Researcher: The target is 60S ribosomal protein L27, with the sequence: MVKFIKAGKVVVILQGRYAGKKAVVVRNHDEGTKDRPYGYAVVAGVERSPLKVTKSMGKKKVAKRSKVKPFVKIVNYNHMMPTRYALELEQIKGTISAETFKEPTQRVDSKKVIKKLFEERYQTGKNKWFFSKLRF
The starting nanobody is: QWQLVESGGGLVQAGGSLRLSCTASGFTYSILIMGWYRQTAGNEREWVALIDRGGSTFYADSVKGRFTISRDNAKNTVYLQMNSLKPEDTAVYYCTALVQLSRDRARLYWGQGTPVTVSS

Predicted structure:
């Protein structure tokens, strides 16, 4: 399997609840596992995109409009389309594992960390395509 | 009513070529991605080649260098040129389209499938 599915790669989800949503691969498992004998990835994505912000807005207004609703999911490689885009993920990689999905408290905590990181990236103008709505 | 109509499948000798086509019609919403999945007996469908609205193409490793996807946006048609075919390419090939249903929602649609058999 395919170098285009690796950590940091931005993908579009093709099936399920999050079909049409953009996500970044956090951890990939090209060979699968005993429980999942297929290629899959843990992804972190944008369920609800932030509002537009401008240079003239104050710090408080920018923070309010930069809110992102994230999701975290295990996705089969066949249910995602890789894109040409990538994100740097150093702060996310240590947050999410397969064990994260087994514990509701850890899942909530991981989403809080991801939300904060996505909001910071959006506020600094990074990764604009990733945070844009799927309108194309 | 929407349709995804595949054609071009059949029986071919190993090393041969086939060209599949798929025409989308009746969709009132934007088609974001078109492409092909395939299914061998007893297995899940796997993507083979995808093309987005901007013309960017993506291939499974197993077909890279042998298969080429292209599109005609005016006709909402995608083509899959399959060269240097191998027996392991034997499958039912499904046209797919990712369609935007609203500002925040999309859905993947499937054709009926076209069988391809590659004999050794």
């Amino acid at each position: 399997m395919v170098k285009f599915i690796k950590a940091g790669k931005v993908v579009v989800i093709l099936q399920g609840r999050y079909a049409g949503k953009k996500a970044v691969v956090v951890r990939n498992h090209d060979e699968g596992t005993k429980d999942r004998p297929y290629g899959y990835a843990v992804v972190a994505g944008v369920e609800r995109s932030p509002l537009k912000v401008t240079k003239s807005m104050g710090k408080k207004k920018v923070a309010k409009r930069s809110k992102v609703k994230p999701f975290v999911k295990i996705v089969n490689y066949n249910h995602m389309m890789p894109t040409r885009y990538a994100l740097e993920l150093e702060q996310i990689k240590g947050t999410i594992s397969a064990e994260t999905f087994k514990e509701p408290t850890q899942r909530v905590d991981s989403k809080k960390v991801i939300k904060k990181l996505f909001e910071e990236r959006y506020q600094t103008g990074k990764n604009k395509w990733f945070f844009s709505k799927l309108r194309f | 009513q929407w349709q995804l109509v595949e054609s071009g499948g059949g029986l071919v000798q190993a090393g041969g070529s086939l060209r599949l086509s798929c025409t989308a019609s009746g969709f009132t919403y934007s088609i974001l991605i078109m492409g092909w999945y395939r299914q061998t007996a007893g297995n899940e469908r796997e993507w083979v080649a995808l093309i987005d609205r901007g013309g960017s193409t993506f291939y499974a490793d197993s077909v890279k260098g042998r298969f080429t996807i292209s599109r005609d946006n005016a006709k909402n048609t995608v083509y899959l040129q399959m060269n240097s075919l191998k027996p392991e390419d034997t499958a039912v090939y499904y046209c797919t389209a990712l369609v935007q249903l609203s500002r925040d929602r999309a859905r993947l649609y499937w054709g009926q499938g076209t069988p391809v058999t590659v004999s050794s």

Modeller: All structures and outcomes here come from computation, not from experiment.

Researcher: What does L98W in the binder's CDR3 do?

Modeller: Predicted affinity falls. Leu98 rests against the target's Leu14, a pairing of two aliphatic side chains. With tryptophan, the nanobody has no reliably predicted position on the target, perhaps because the rigid indole needs more room than this spot offers.

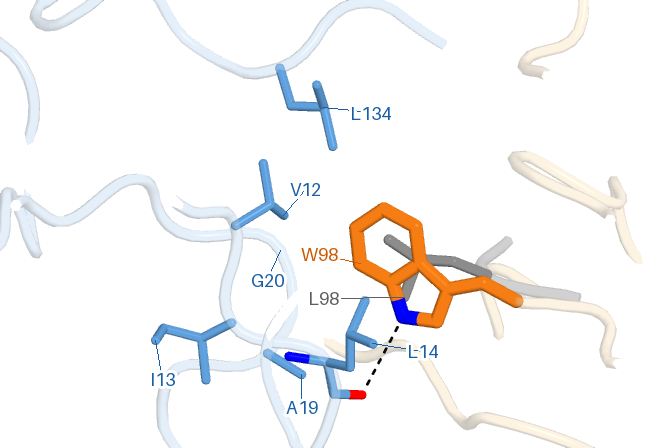
L98W beside target residues including Leu14, Ala19 and Leu134, with the old side chain gray, the new one orange and the target blue. Here and below, any dashes link polar atoms that lie close in one sampled model; the description keeps to bonds found in a majority of the models.

Researcher: And L108W, further along CDR3?

Modeller: That candidate ranks lower than the parent sequence. Leu108 lies against the target's Leu14 and Gln15, whereas the tryptophan variant gives no dependable complex. Excess bulk is a possible cause.

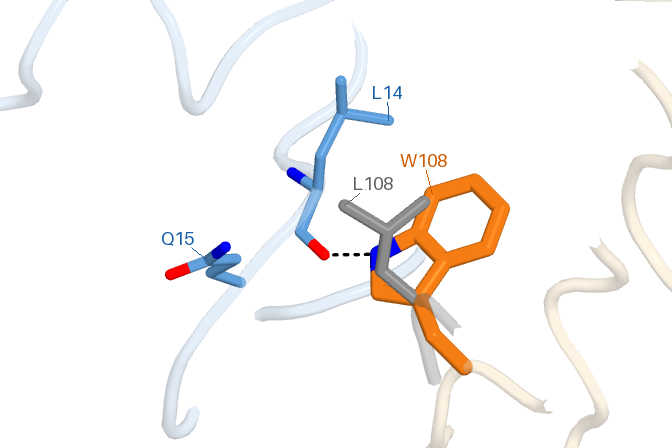
L108W with the target's Leu14 and Gln15.

Researcher: What about L108V?

Modeller: It also comes out behind in the prediction, with an uncertain placement. Valine may be too short to reach the target's Leu14 and Gln15. Since both a larger and a smaller hydrophobic residue lose, leucine's particular shape seems to matter.

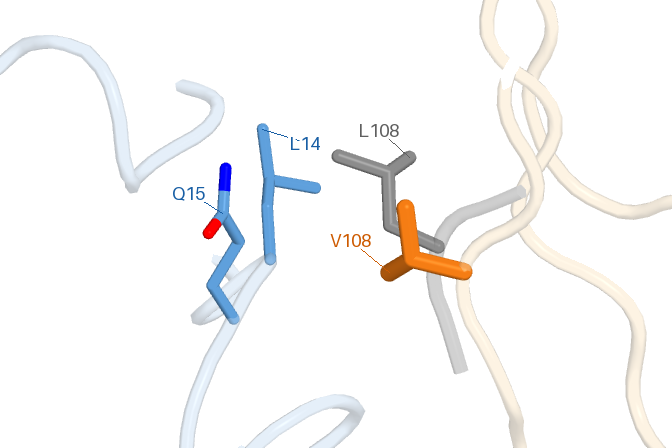
L108V laid onto the parent's pose, beside the target's Leu14 and Gln15.

Researcher: How does I33L in CDR1 fare?

Modeller: It is expected to reduce affinity. Ile33 touches the target's Met81, and the leucine variant cannot be placed with confidence. The two residues are isomers, so the loss probably reflects where the side chain branches.

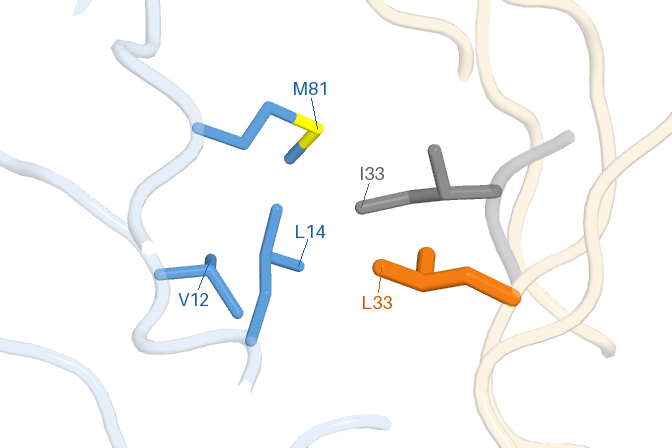
I33L near the target's Val12, Leu14 and Met81.

Researcher: What happens with A106V in CDR3?

Modeller: Predicted binding is reduced. Ala106 meets the target's Ala19, and two methyl side chains allow a close approach. Valine might crowd that fit, though its complex is too uncertain to show this.

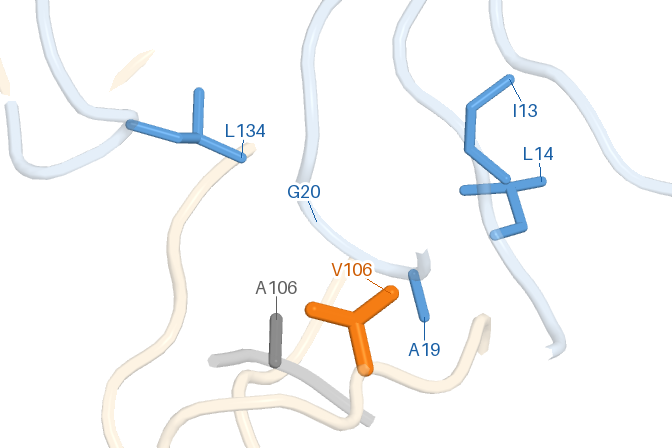
A106V among the target's Leu14, Ala19 and Gly20.

Researcher: And L50D in CDR2?

Modeller: It ranks lower. Leu50 makes a hydrophobic contact with the target's Met81, and no trustworthy arrangement emerges with aspartate. A carboxylate there would presumably shed water without finding a charged partner.

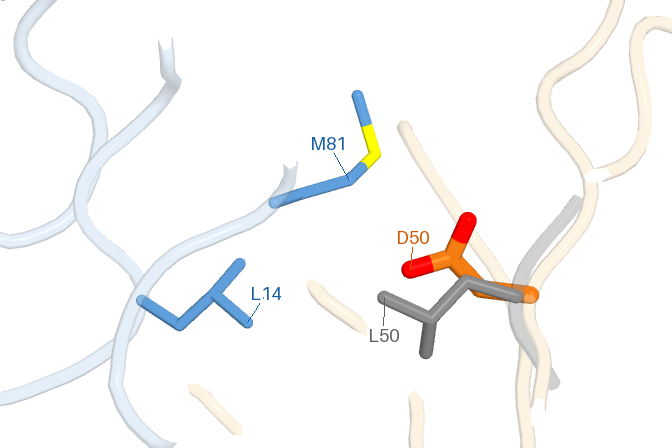
L50D superimposed on the parent's pose, with the target's Leu14 and Met81.

Researcher: Back at position 98, what does L98V do?

Modeller: Predicted affinity falls. Leucine reaches the target's Leu14, while the valine candidate has no well-defined binding mode. Shortening the side chain plausibly leaves a gap.

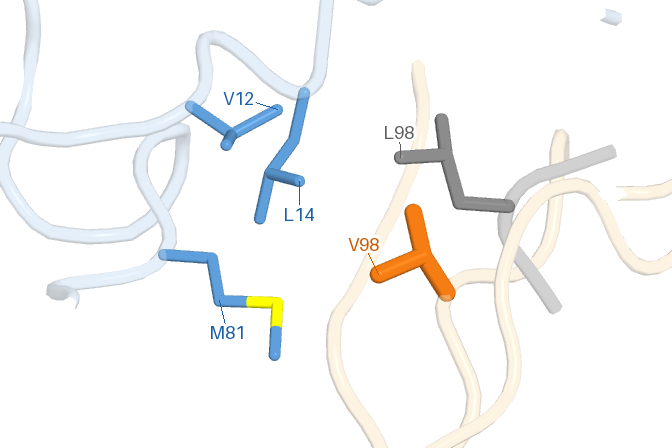
L98V with the target's Val12, Leu14 and Met81.

Researcher: And L98R?

Modeller: It comes out behind in the prediction too, without a credible complex. A long, charged side chain is probably a poor substitute for leucine beside the target's nonpolar Leu14.

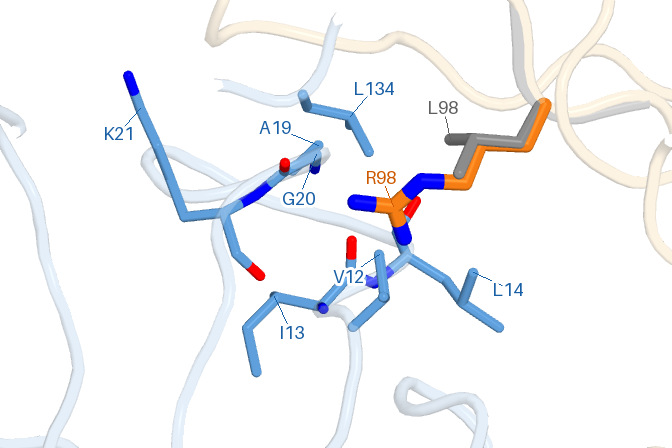
L98R laid onto the parent's pose, near the target's Leu14, Ala19 and Lys21.

Researcher: What does I33R do?

Modeller: It is expected to reduce affinity. The mutation removes the isoleucine that meets the target's Met81, and the resulting geometry is unresolved. Together with I33L, this suggests that the site is sensitive to shape and perhaps also to charge.

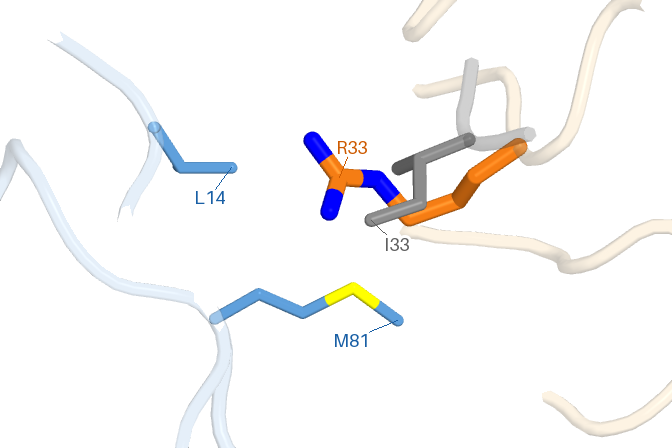
I33R beside the target's Leu14 and Met81.

Researcher: How about Q100D in CDR3?

Modeller: It ranks lower, so the starting design is still the parent sequence. Gln100 only grazes the target's Leu134 and Phe136, and the aspartate variant has no reliable placement. Those hydrophobic neighbours likely offer little to a short, charged side chain.

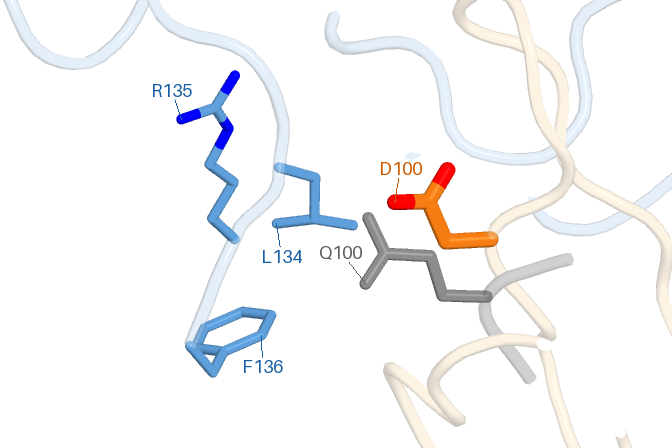
Q100D with the target's Leu134, Arg135 and Phe136.

Researcher: What about R53Y in CDR2?

Modeller: Predicted affinity rises, and R53Y enters the parent sequence. Arg53 hydrogen-bonds to the backbone of the target's Phe136, whereas Tyr53 lies against that residue. Contact between two aromatic residues appears to be worth more here than the hydrogen bond.

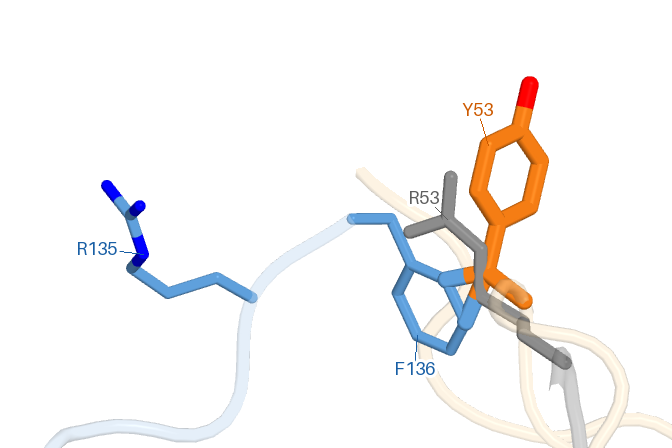
R53Y beside the target's Arg135 and Phe136.

Researcher: And Q100W on that background?

Modeller: It comes out ahead in the prediction and is kept. Gln100 now just brushes the target's Leu134, while Trp100 settles against the target's Gly20 and Phe136. The broad indole seems to bridge two stretches that are distant in sequence.

Elsewhere, the binder's Ser30 gains contact with Phe136, its Asp104 forms a salt bridge with the target's Lys133, and its Arg103 no longer holds a positive charge close to that lysine. These shifts may contribute too.

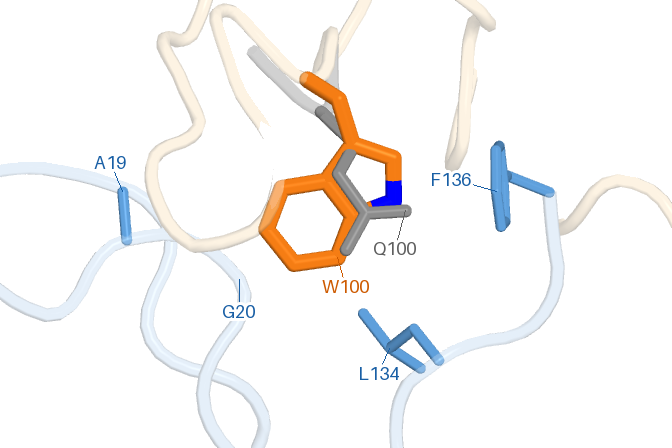
Q100W among the target's Ala19, Gly20, Leu134 and Phe136.

Researcher: What does S30M in CDR1 do?

Modeller: Predicted affinity falls sharply. Ser30 sits against the target's Phe136, and with methionine the complex becomes uncertain. Although methionine often suits aromatic neighbours, it may be too long for this position.

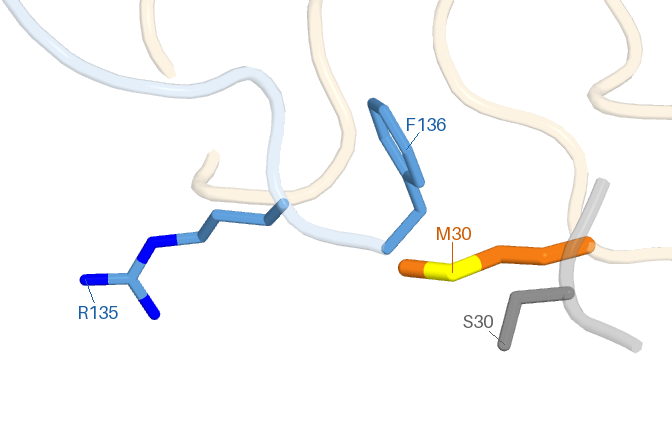
S30M near the target's Arg135 and Phe136.

Researcher: And S30P?

Modeller: Predicted binding is improved, so S30P joins R53Y/Q100W in the parent sequence. Unlike serine, Pro30 has no persistent contact with the target's Phe136 in this candidate. The binder's Tyr53 picks up contact with Phe136 again, while its Trp100 loses that contact and its Leu98 loosens from the target's Leu14. These contacts do not explain the gain, although proline might stiffen CDR1 in a useful shape.

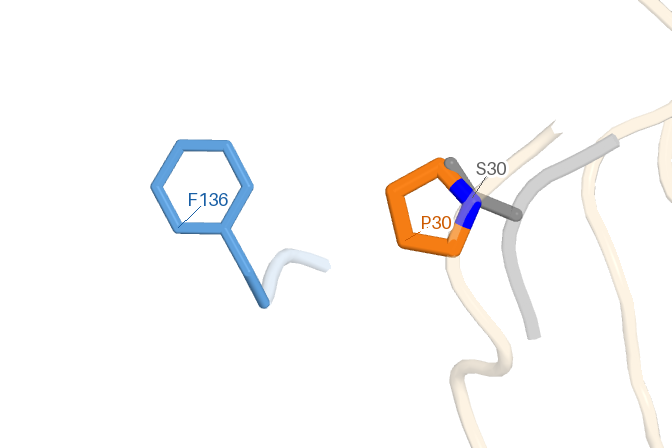
S30P with the target's Phe136.

Researcher: How does L98F fare?

Modeller: It ranks far lower. In the current parent sequence, Leu98 only skims the target's Val12, Ile13, Leu14, Ala19, Gly20 and Leu134. Phe98 presses more closely on Leu14, Ala19 and Gly20, and the binder's Phe58 gains contact with the target's Thr83.

However, the binder's Trp47 loses a hydrogen bond to the backbone of the target's Met80, and its Trp100 loses contact with the target's Lys133. The ring may fill its own site at the cost of the wider fit.

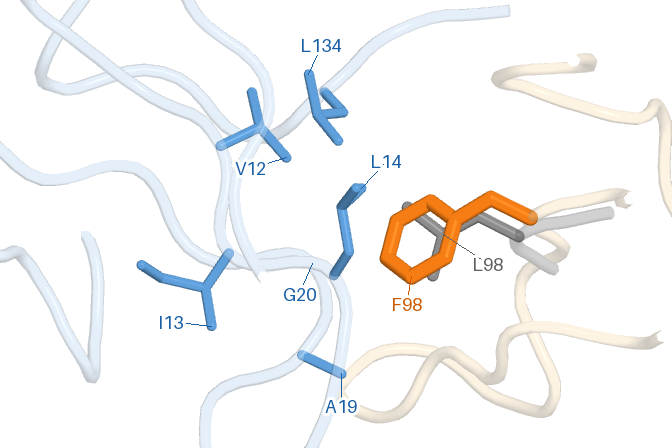
L98F among target residues including Leu14, Ala19 and Gly20.

Researcher: What about F58W in CDR2?

Modeller: Predicted binding is greatly reduced. Phe58 leans on the target's Pro82, while Trp58 touches the target's Met81 and Thr83 and hydrogen-bonds to the Pro82 backbone. The contacts do not account for the loss, but accommodating the larger ring may strain the interface.

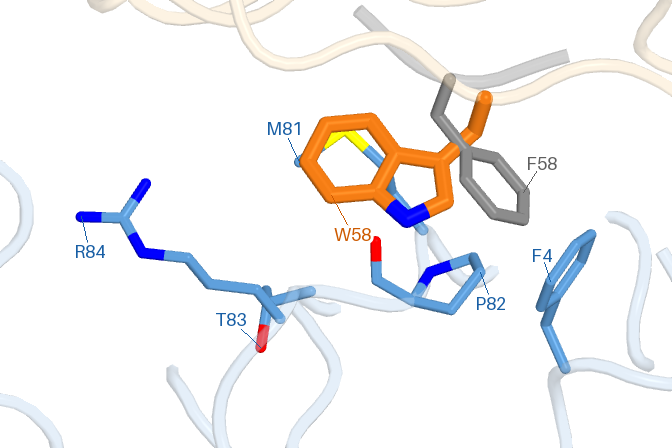
F58W with target residues including Met81, Pro82 and Thr83.

Researcher: And F58V?

Modeller: It comes out far ahead in the prediction and is carried forward. Val58 keeps the contact with the target's Pro82 and adds Met81. The binder's Ile33 also gains the target's Val12, and its Leu98 regains the target's Leu14. A compact side chain may let the whole face sit closer, which would fit the tryptophan result too.

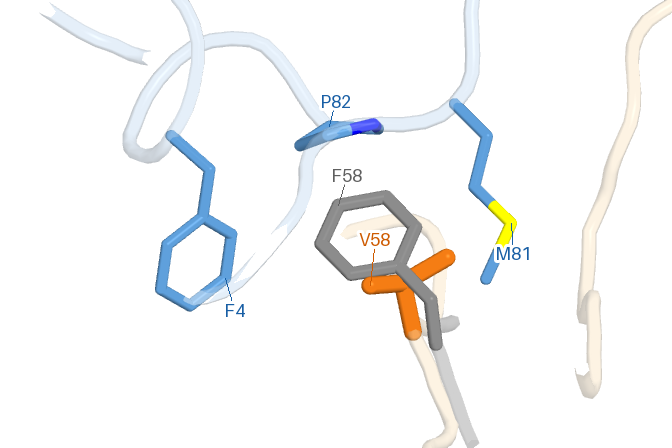
F58V near the target's Phe4, Met81 and Pro82.

Researcher: What does the neighbouring T57A do?

Modeller: Predicted binding is essentially unchanged, and the parent sequence keeps threonine. Neither Thr57 nor Ala57 makes lasting contact with the target, which probably explains why this CDR2 mutation matters so little.

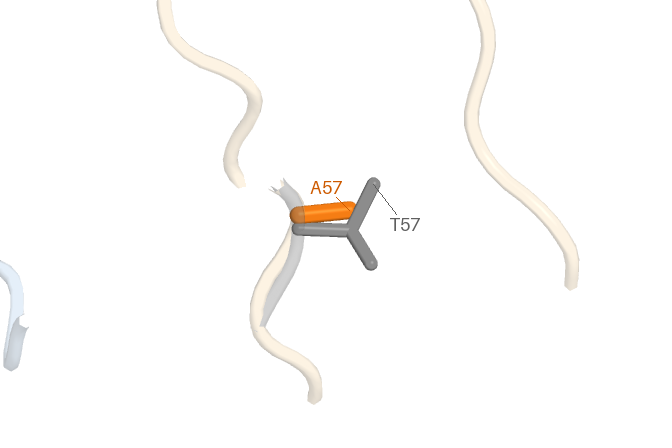
T57A, with no target residue close enough to be drawn.

Researcher: Which design is best overall?

Modeller: S30P/R53Y/F58V/Q100W, which ranks far higher than the start and has a confidently predicted interface. Its sequence is: QWQLVESGGGLVQAGGSLRLSCTASGFTYPILIMGWYRQTAGNEREWVALIDYGGSTVYADSVKGRFTISRDNAKNTVYLQMNSLKPEDTAVYYCTALVWLSRDRARLYWGQGTPVTVSS

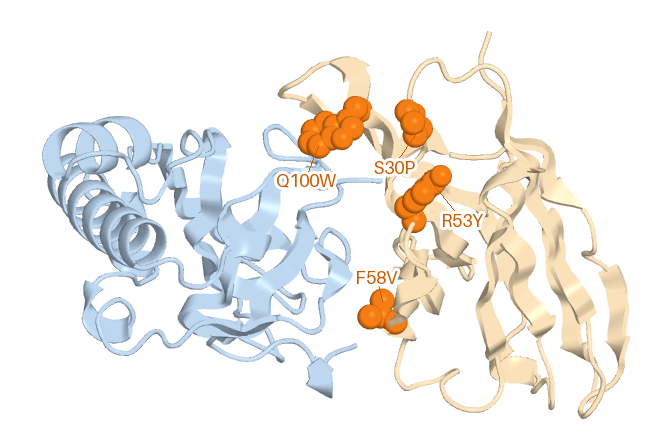
The whole final complex, with the target pale blue, the binder pale orange and the S30P/R53Y/F58V/Q100W side chains as orange spheres.

Researcher: So what does this target want from a binder?

Modeller: The predictions favor closely fitted hydrophobic side chains in three areas. At the target's C-terminus, they favor aromatics at binder positions 53 and 100. In the final complex, Tyr53 meets Phe136, while Trp100 lies against Gly20 and hydrogen-bonds to the Leu134 backbone. The binder's Leu32 covers Leu134 and Phe136, and its compact Pro30 now touches Phe136 as well.

Around the target's Met81 and Pro82, they favor the binder's aliphatic Ile33, Leu50 and Val58. Along the target's stretch from Leu14 to Ala19, they favor keeping the binder's Leu98, Ala106 and Leu108, each of which outranks every replacement tried.

Modelled hydrogen bonds surround these areas: the binder's Tyr37, Trp47 and Asp61 reach the target backbone at Asn78, Met80 and Met1, and the backbones of its Arg103 and Asp104 bond to the target's Lys133 and Lys21. No candidate tests those positions directly.

The predictions disfavor arginine at binder positions 33 and 98, aspartate at 50 and 100, methionine at 30, and extra bulk at 58, 98, 106 and 108. Even conservative changes, such as leucine at 33 or valine at 98 and 108, lower predicted affinity. Added local contacts can accompany a large predicted loss, so each side chain is best judged by how the whole interface fits.